The target was a YtzH-like protein from Gracilibacillus. Its binding site was largely helical, with leucines lying among acidic, basic and neutral polar side chains, and the binder was an antibody Fv.

Target sequence: MVLNVQNQLDLLYDLLSLHAEECCGSHSECEQIKRLIHSIQQKPDMEGSQLVSHLDQIYQYGETGGLATNIDQHIQNHQGDIQQWLHVIKDSNH

Starting design: VH: EVQLVQSGAEVKKPGSSVKVSCKASGYTISSRPLSWVRQAPGQGLEWMGVIDLKRDRINYAQKFQGRVTITADESTSTAYMELSSLRSEDTAVYYCARGGPRFSRYFDYWGQGTLVTVSS VL: NFMLTQPHSVSESPGKTVTISCTRSSGSITSMFVQWYQQRPGSAPTTVIYEDNKRASGVPDRFSGSIDSSSNSASLTISGLKTEDEADYYCQSLDDDFRAYVFGGGTKLTVL

Modelled complex:
């Protein structure tokens, strides 16, 4: 099933993958993640997805990262969470 | 120094096709998305489509779906936009534009533009 | 899916401040970043503001961008206007499915 939010999930996956692979990024990338999650949460076709239970955590990651004094440390500190989120996104969205 | 150099102006008849090239230098063409944007005389900017070689994705604006084909050749560092079934309203300057770094959704470099004139 | 509406033209005197608006017709202006491009006659566009409020390299700090969620709009503000600022200005964002680029209709700035 193709979700109405497919393109947003693709961008979210790409941004999180960039943070996972490079362990560095920018405040703008974190802000984009926050905005993507906010937009995804407004769309009803996420019902029943395993990803739904992680959206608040990903939002917080984006929000906190957007304000972090040391963005690279923020990203590095969340590597375990990022790997989990990438796995969940891949499983929910073919 | 990043540069996007486009092919020269073209005059075409209605019903024909045009293929505009955009040669990238100063960066690896597959490392950034590349969009095509047109501007009719005296009019605004209109996005036509994007090719993202790194993620193997191509998206077209709905208005051009079925008439536009965007391709790229990494070995020559050149992207192409082909528009078929030309009409007089397709008269415009056609630009290629490089996307920003790290999935940024803005255009940081633009080609010089290619005037395509469609007339009988 | 949505339109970005800009005034067709604005004018102001050298040394003054002008604001160019960019209003989104449906959905939230905050869904994606807004960019601003400057296009002088006969030239390709160049980026002046990206990601709502960041200046591109070489753009003077008298150019600024902002977002007003209550009016669902973005604004480009140019203070200390110079005659060289006379150009067309376009806002740009992504559509609701984050796939296509949407440009505003453009604003011709005249510096009198």
């Amino acid at each position: 099933m193709v979700l109405n939010v497919q393109n947003q999930l693709d961008l979210l996956y790409d941004l999180l993958s960039l943070h996972a692979e490079e362990c560095c990024g920018s405040h703008s990338e974190c802000e984009q993640i926050k905005r993507l999650i906010h937009s995804i949460q407004q769309k009803p076709d996420m019902e029943g997805s395993q990803l739904v239970s992680h959206l608040d955590q990903i939002y917080q990651y984006g929000e906190t990262g957007g304000l972090a004094t040391n963005i690279d440390q923020h990203i590095q500190n969340h590597q375990g969470d990022i790997q989990q989120w990438l796995h969940v996104i891949k499983d929910s969205n073919h | 120094e990043v540069q996007l150099v486009q092919s020269g102006a073209e005059v075409k008849k209605p019903g024909s096709s045009v293929k505009v090239s955009c040669k990238a230098s100063g960066y690896t063409i597959s490392s950034r998305p590349l969009s095509w944007v047109r501007q009719a005389p005296g009019q605004g900017l209109e996005w036509m489509g994007v090719i993202d070689l790194k993620r193997d994705r191509i998206n077209y604006a709905q208005k051009f779906q079925g008439r536009v084909t965007i391709t790229a050749d990494e070995s020559t560092s050149t992207a192409y936009m082909e528009l078929s079934s030309l009409r007089s309203e397709d008269t415009a300057v056609y630009y290629c534009a490089r996307g920003g770094p790290r999935f940024s959704r803005y255009f940081d470099y633009w080609g010089q533009g290619t005037l395509v004139t469609v007339s009988s | 899916n949505f339109m970005l509406t800009q005034p067709h033209s604005v004018s102001e005197s050298p040394g003054k401040t002008v604001t160019i608006s960019c209003t989104r017709s449906s959905g939230s202006i905050t869904s994606m970043f807004v960019q601003w491009y400057q296009q002088r006659p006969g030239s390709a566009p160049t980026t002046v503001i990206y990601e709502d409020n960041k200046r591109a390299s070489g753009v003077p700090d008298r150019f600024s961008g902002s977002i007003d969620s209550s009016s669902n709009s973005a604004s480009l503000t140019i203070s200390g206007l110079k005659t060289e600022d006379e150009a067309d200005y376009y806002c740009q964002s992504l559509d609701d499915d984050f796939r296509a680029y949407v440009f505003g209709g453009g604003t011709k700035l005249t510096v009198l």

All structures and changes in binding described here came from computation, not experiment. The prefixes H: and L: mark the antibody's heavy and light chains, each numbered sequentially, and unprefixed residues belong to the target.

At the start, CDR-H3 placed H:Phe103 against Leu11, Asp14, Leu15 and Leu18, and H:Arg102 beside Glu22 and Glu29. In CDR-H2, H:Arg55 and H:Arg57 paired with Asp14. The light chain covered Asn7, Gln8 and the stretch from Ser28 to Lys43.

Predicted affinity following the first mutation, L:T30I, turned out essentially unchanged. Threonine at this CDR-L1 position only grazed Arg35, as did isoleucine, although H:Phe103 lost its contact with Leu11. So peripheral a side chain probably had little to gain from being more hydrophobic. The starting design remained the running best.

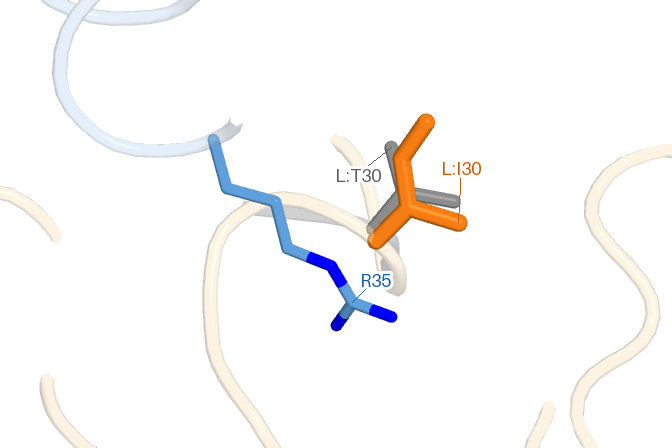
L:T30I beside Arg35, with the old side chain gray, the new one orange and the target blue. Each close-up shows one of several predicted models, with close polar atoms joined by dashes; the discussion ignores those that don't recur across predictions.

Due to H:R55K and L:E51R, the modelled interaction was severely undermined. H:Arg55 had formed a salt bridge with Asp14, and L:Glu51 in CDR-L2 a hydrogen bond with Ser28. The candidate could not be placed reliably on the target, so its contacts were unknown. Charge reversal was the more drastic change, but neither mutation could be blamed separately.

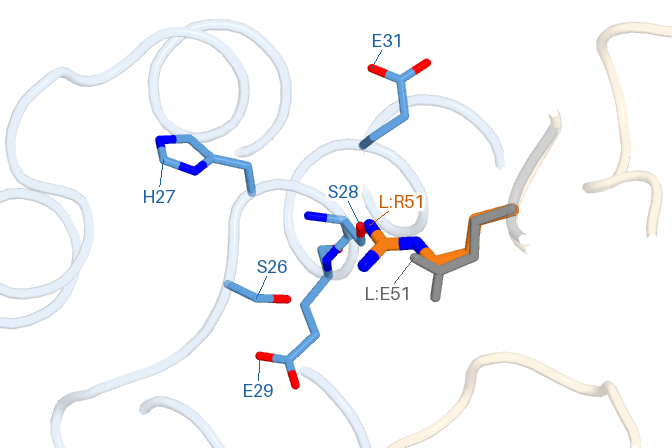
L:E51R laid onto the earlier design's pose, near Ser28, Glu29 and Glu31.

Once L:S31Y was made, the binder was predicted to grip the target more tightly than the running best did. The small CDR-L1 serine had scarcely reached Gln32 and Arg35. Tyrosine lay against His38 and Ser39 and made a backbone hydrogen bond with Gln32. Elsewhere, L:Thr30 gained a backbone hydrogen bond with Arg35 and L:Asp96 engaged Gln8, while H:Arg55 lost its salt bridge and L:Phe98 left Gln8 and Leu36. The ring plausibly helped by covering helical surface beyond the reach of serine. This candidate became the running best.

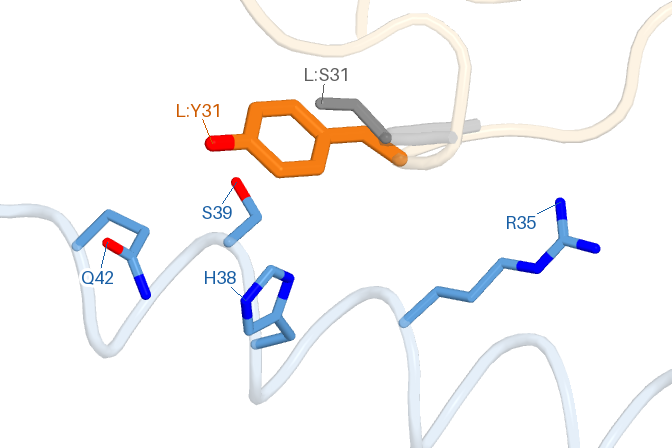
L:S31Y with Arg35, His38, Ser39 and Gln42.

Under L:R99K, computed affinity went down sharply. The CDR-L3 arginine had rested on Asn7 and, in the running best, formed a salt bridge with Asp14. Lysine kept only the Asn7 contact. L:Phe98 gained packing, but H:Arg102 lost Glu22 and the new CDR-L1 backbone hydrogen bonds disappeared. Positive charge alone was apparently insufficient, perhaps because reaching Asp14 from here required the longer arginine and its broad guanidinium group.

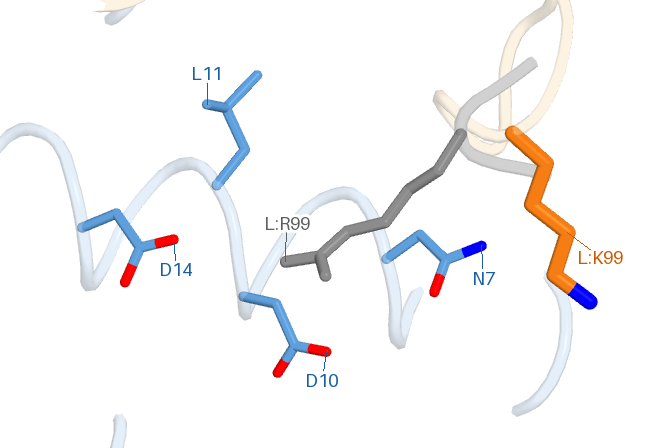
L:R99K with Asn7, Asp10, Leu11 and Asp14.

The next candidate combined H:R102Q and L:Y31Q: predicted binding deteriorated greatly versus the running best. H:Arg102 had touched Leu18, paired with Glu22 and Glu29, and hydrogen-bonded to the Cys24 backbone, while L:Tyr31 had covered His38 and Ser39. No dependable complex emerged. The glutamines removed a charge and an aromatic ring at once, and either loss could have mattered.

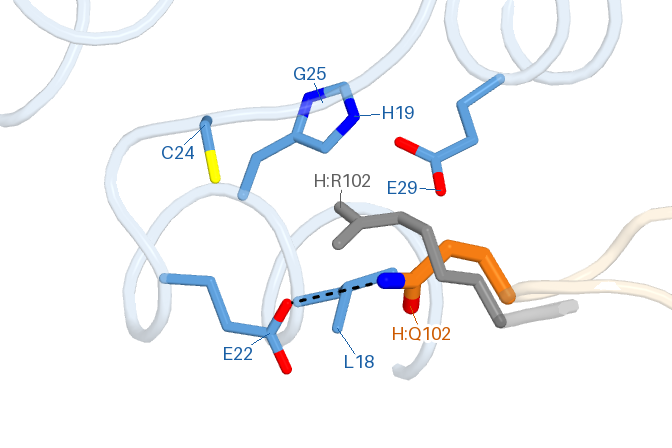
H:R102Q with Leu18, Glu22, Cys24 and Glu29.

In the mutant carrying H:R57K and L:M32S, predicted binding was enhanced. H:Lys57 kept the salt bridge with Asp14, as lysine at L:99 had not. L:Ser32 exchanged the methionine's packing against Gln32 for a backbone hydrogen bond with Arg35. L:Tyr31 reached Gln42 but lost its bond to Gln32, and L:Asp96 shifted from Gln8 to Lys43. The gain could not be assigned to either mutation, and both were carried forward.

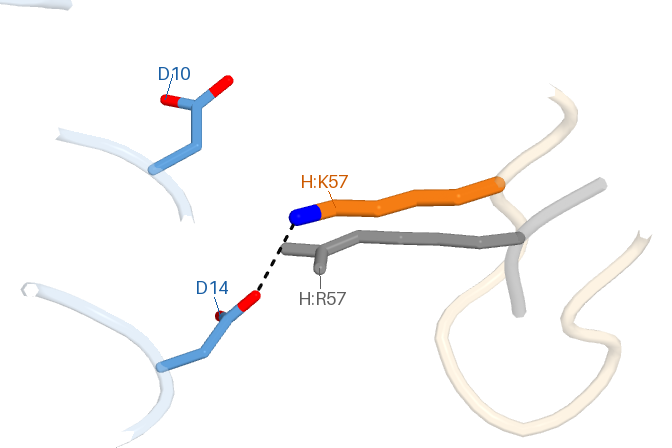
H:R57K with Asp10 and Asp14.

Modelled affinity following H:R102Q and L:Y31N turned out far lower. The candidate gave up the arginine between Glu22 and Glu29 along with the ring against His38, Ser39 and Gln42, and it had no convincing binding orientation. Because H:R102Q again came with a replacement of the tyrosine, their effects remained entangled.

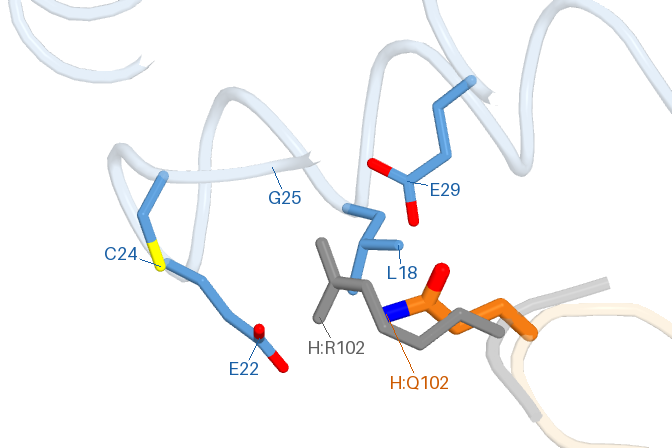
H:R102Q among Leu18, Glu22, Cys24, Gly25 and Glu29.

Due to L:T30E and L:F33K, the predicted interaction was badly weakened. L:Thr30 had only brushed Arg35, whereas L:Phe33, also in CDR-L1, had spread across Ser28, Glu31, Gln32 and Arg35. The new complex was too uncertain to interpret. A flexible lysine may have been a poor substitute for a flat ring, especially near Arg35, though the glutamate could also have contributed.

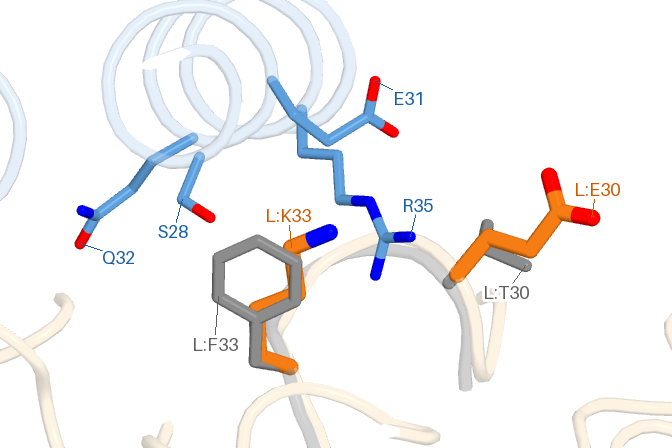
L:F33K and L:T30E laid onto the earlier design's pose, with Ser28, Glu31, Gln32 and Arg35.

Once H:K57R and H:R102Y were made, the binder was expected to hold the target more loosely than the running best did. The restored H:Arg57 still paired with Asp14. H:Tyr102 leaned on Glu29 but lacked the arginine's salt bridges, its bond to Cys24 and its contact with Leu18. These losses offered the likelier explanation, although the reversion was not tested alone.

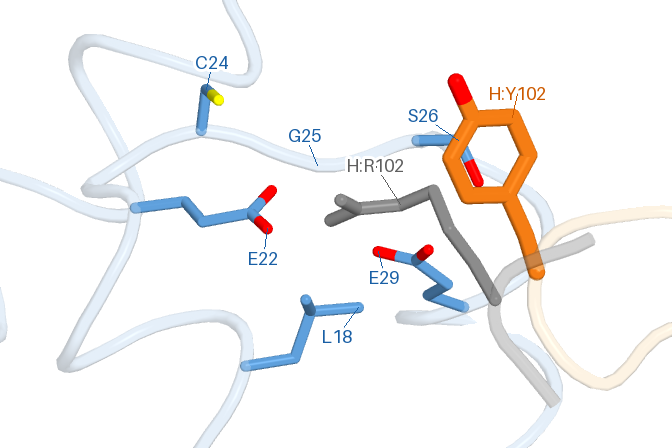
H:R102Y with Leu18, Glu22, Cys24 and Glu29.

Under L:Y31T and L:D97L, predicted affinity fell steeply. Threonine merely skimmed Arg35 and Ser39, where tyrosine had lain along the helix. In CDR-L3, L:Leu97 met Gln8 and made a backbone hydrogen bond with Asn7, but could not reproduce the aspartate's salt bridge with Lys43. Neighbouring contacts rearranged, apparently without compensating for the missing ring and charge.

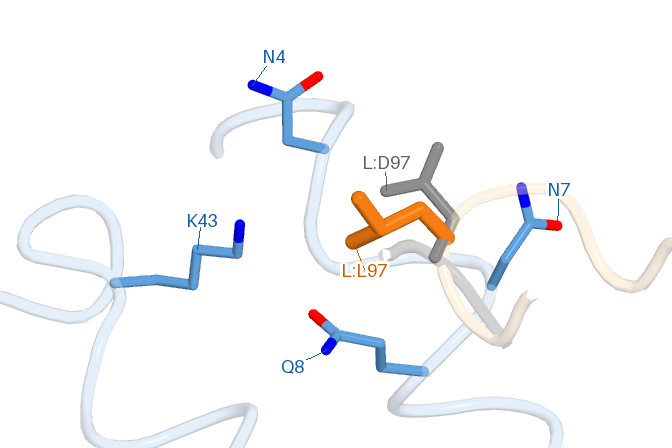
L:D97L with Asn4, Asn7, Gln8 and Lys43.

Then came L:S32R with L:E51Q: computed binding deteriorated markedly versus the running best. L:Ser32 had made a backbone hydrogen bond with Arg35, and L:Glu51 had bonded to Ser28. No trustworthy arrangement was obtained for the candidate. Both mutations made the light chain more positive, which might have disfavoured a surface bearing Arg35, and the larger side chain might also have caused crowding.

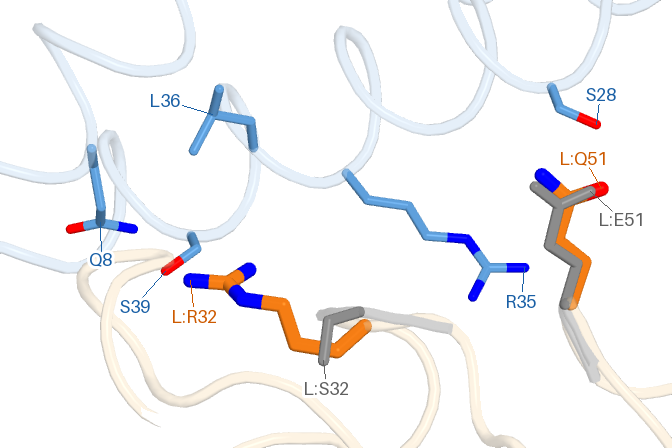
L:S32R and L:E51Q laid onto the earlier design's pose, with Ser28, Arg35, Leu36 and Ser39.

In the mutant bearing H:R102D and L:D96H, modelled binding was greatly diminished. H:Asp102 put a negative charge near Glu29, presumably turning attraction into repulsion. L:His96 settled against Gln8, Leu11 and Leu36 in place of the aspartate's backbone hydrogen bond with Lys43. New heavy-chain contacts, including a salt bridge from H:Lys54 to Glu22, evidently did not make up the difference.

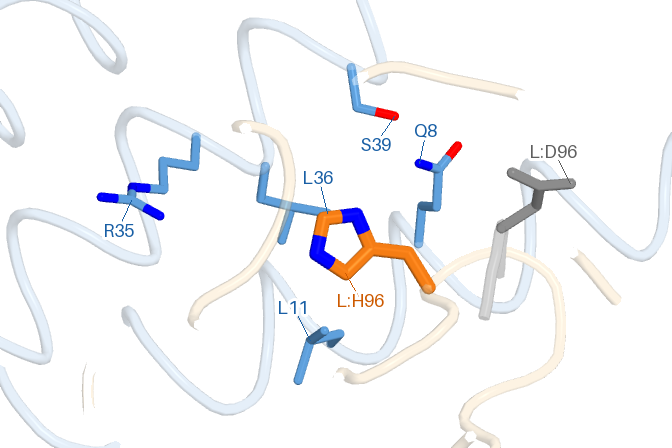
L:D96H with Gln8, Leu11 and Leu36, the old binder laid onto the new pose.

Computed affinity following H:R102M and L:D97N turned out much lower. H:Met102 kept the contact with Leu18 but none of the arginine's polar interactions. L:Asn97 made a backbone hydrogen bond with Asn7 and still reached Lys43, though by a hydrogen bond instead of a salt bridge. Each mutation roughly preserved shape while removing charge, suggesting that charge mattered at one or both positions.

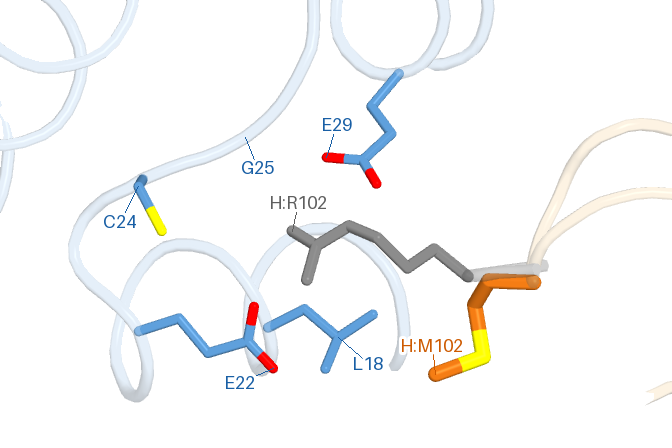
H:R102M with Leu18, Glu22, Cys24 and Glu29.

Due to H:R105L and L:S32M, the predicted interaction was reinforced. H:Arg105 in CDR-H3 had made only glancing contact with Leu11 and Gln32, and leucine just brushed Gln32. The restored L:Met32 packed against Gln32, replacing the serine's backbone bond with Arg35. L:Tyr31 and L:Phe33 gained backbone hydrogen bonds with Gln32 and L:Leu94 met Leu11, while some light-chain contacts with Gln8, Gln42 and Lys43 were lost. A closer fit around Gln32, or removal of a charge with no partner on the target, could have explained the gain. Both mutations entered the running best.

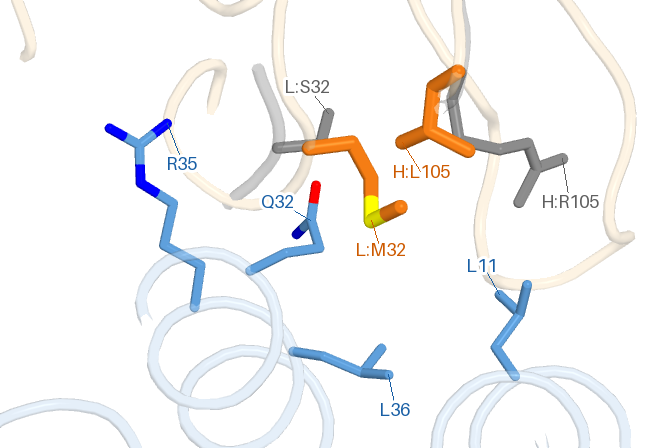
L:S32M and H:R105L with Leu11, Gln32, Arg35 and Leu36.

Once H:F103N and L:D96Y were made, the binder was predicted to grip far more loosely than the running best did. H:Phe103 had packed against Leu11, Asp14 and Leu15, whereas the smaller, polar asparagine hardly reached that helix. L:Tyr96 lay against Gln8 and Leu11 but gave up the aspartate's hydrogen bonds with Gln8 and Ser39. L:Leu94 and L:Arg99 also lost Leu11. Poorer coverage of the leucines and the missing hydrogen bonds were both plausible causes.

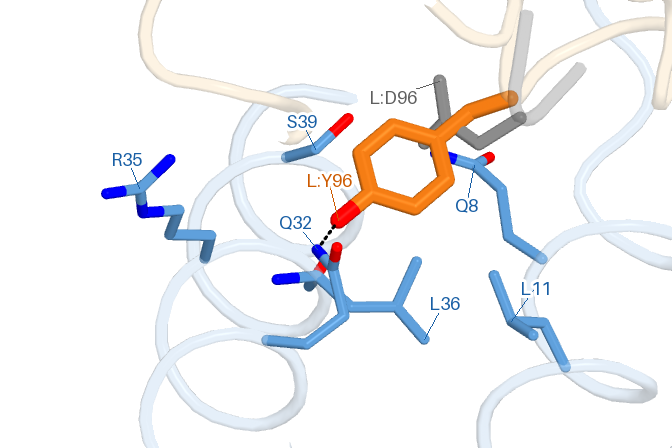
L:D96Y with Gln8, Leu11, Leu36 and Ser39.

The best design overall was the candidate produced by H:R105L and L:S32M. With L:Met32 restored, it differed from the start by L:S31Y, H:R57K and H:R105L. Its interface was modelled with confidence, and its predicted binding was far better than that of the starting design.

Final design: VH: EVQLVQSGAEVKKPGSSVKVSCKASGYTISSRPLSWVRQAPGQGLEWMGVIDLKRDKINYAQKFQGRVTITADESTSTAYMELSSLRSEDTAVYYCARGGPRFSLYFDYWGQGTLVTVSS VL: NFMLTQPHSVSESPGKTVTISCTRSSGSITYMFVQWYQQRPGSAPTTVIYEDNKRASGVPDRFSGSIDSSSNSASLTISGLKTEDEADYYCQSLDDDFRAYVFGGGTKLTVL

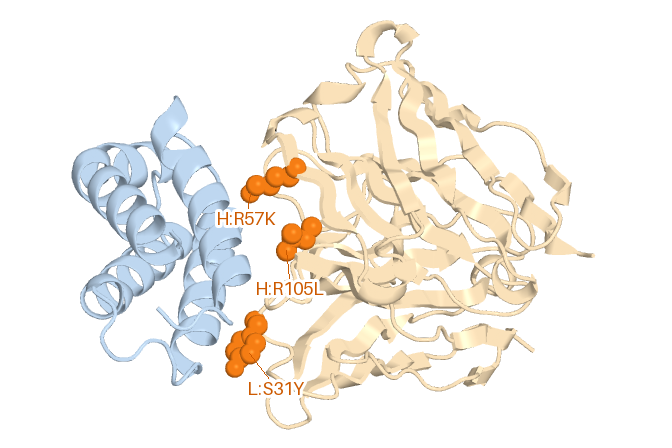
The final complex, with the target pale blue, the binder pale orange and side chains that differ from the start as orange spheres.

Taken together, the predictions favoured aromatic side chains laid against the target's helices: H:Phe103 on Leu11 and Leu15, L:Phe33 between Ser28 and Arg35, and L:Tyr31 on His38 and Ser39. Around these they favoured complementary charges, with H:Arg102 at Glu29, L:Arg99 and H:Lys57 at Asp10 and Asp14, and L:Asp97 at Lys43. The best design also retained hydrogen bonds from L:Glu51 and L:Asp96, and placed the uncharged L:Met32 and H:Leu105 near Gln32. The evidence was most direct for tyrosine at L:31 and arginine at L:99, since the other preferences rested on paired mutations. The predictions argued against replacing the rings with polar side chains, neutralising or reversing paired charges, adding positive charge opposite Ser28 to Arg35, and assuming that lysine could always stand in for arginine.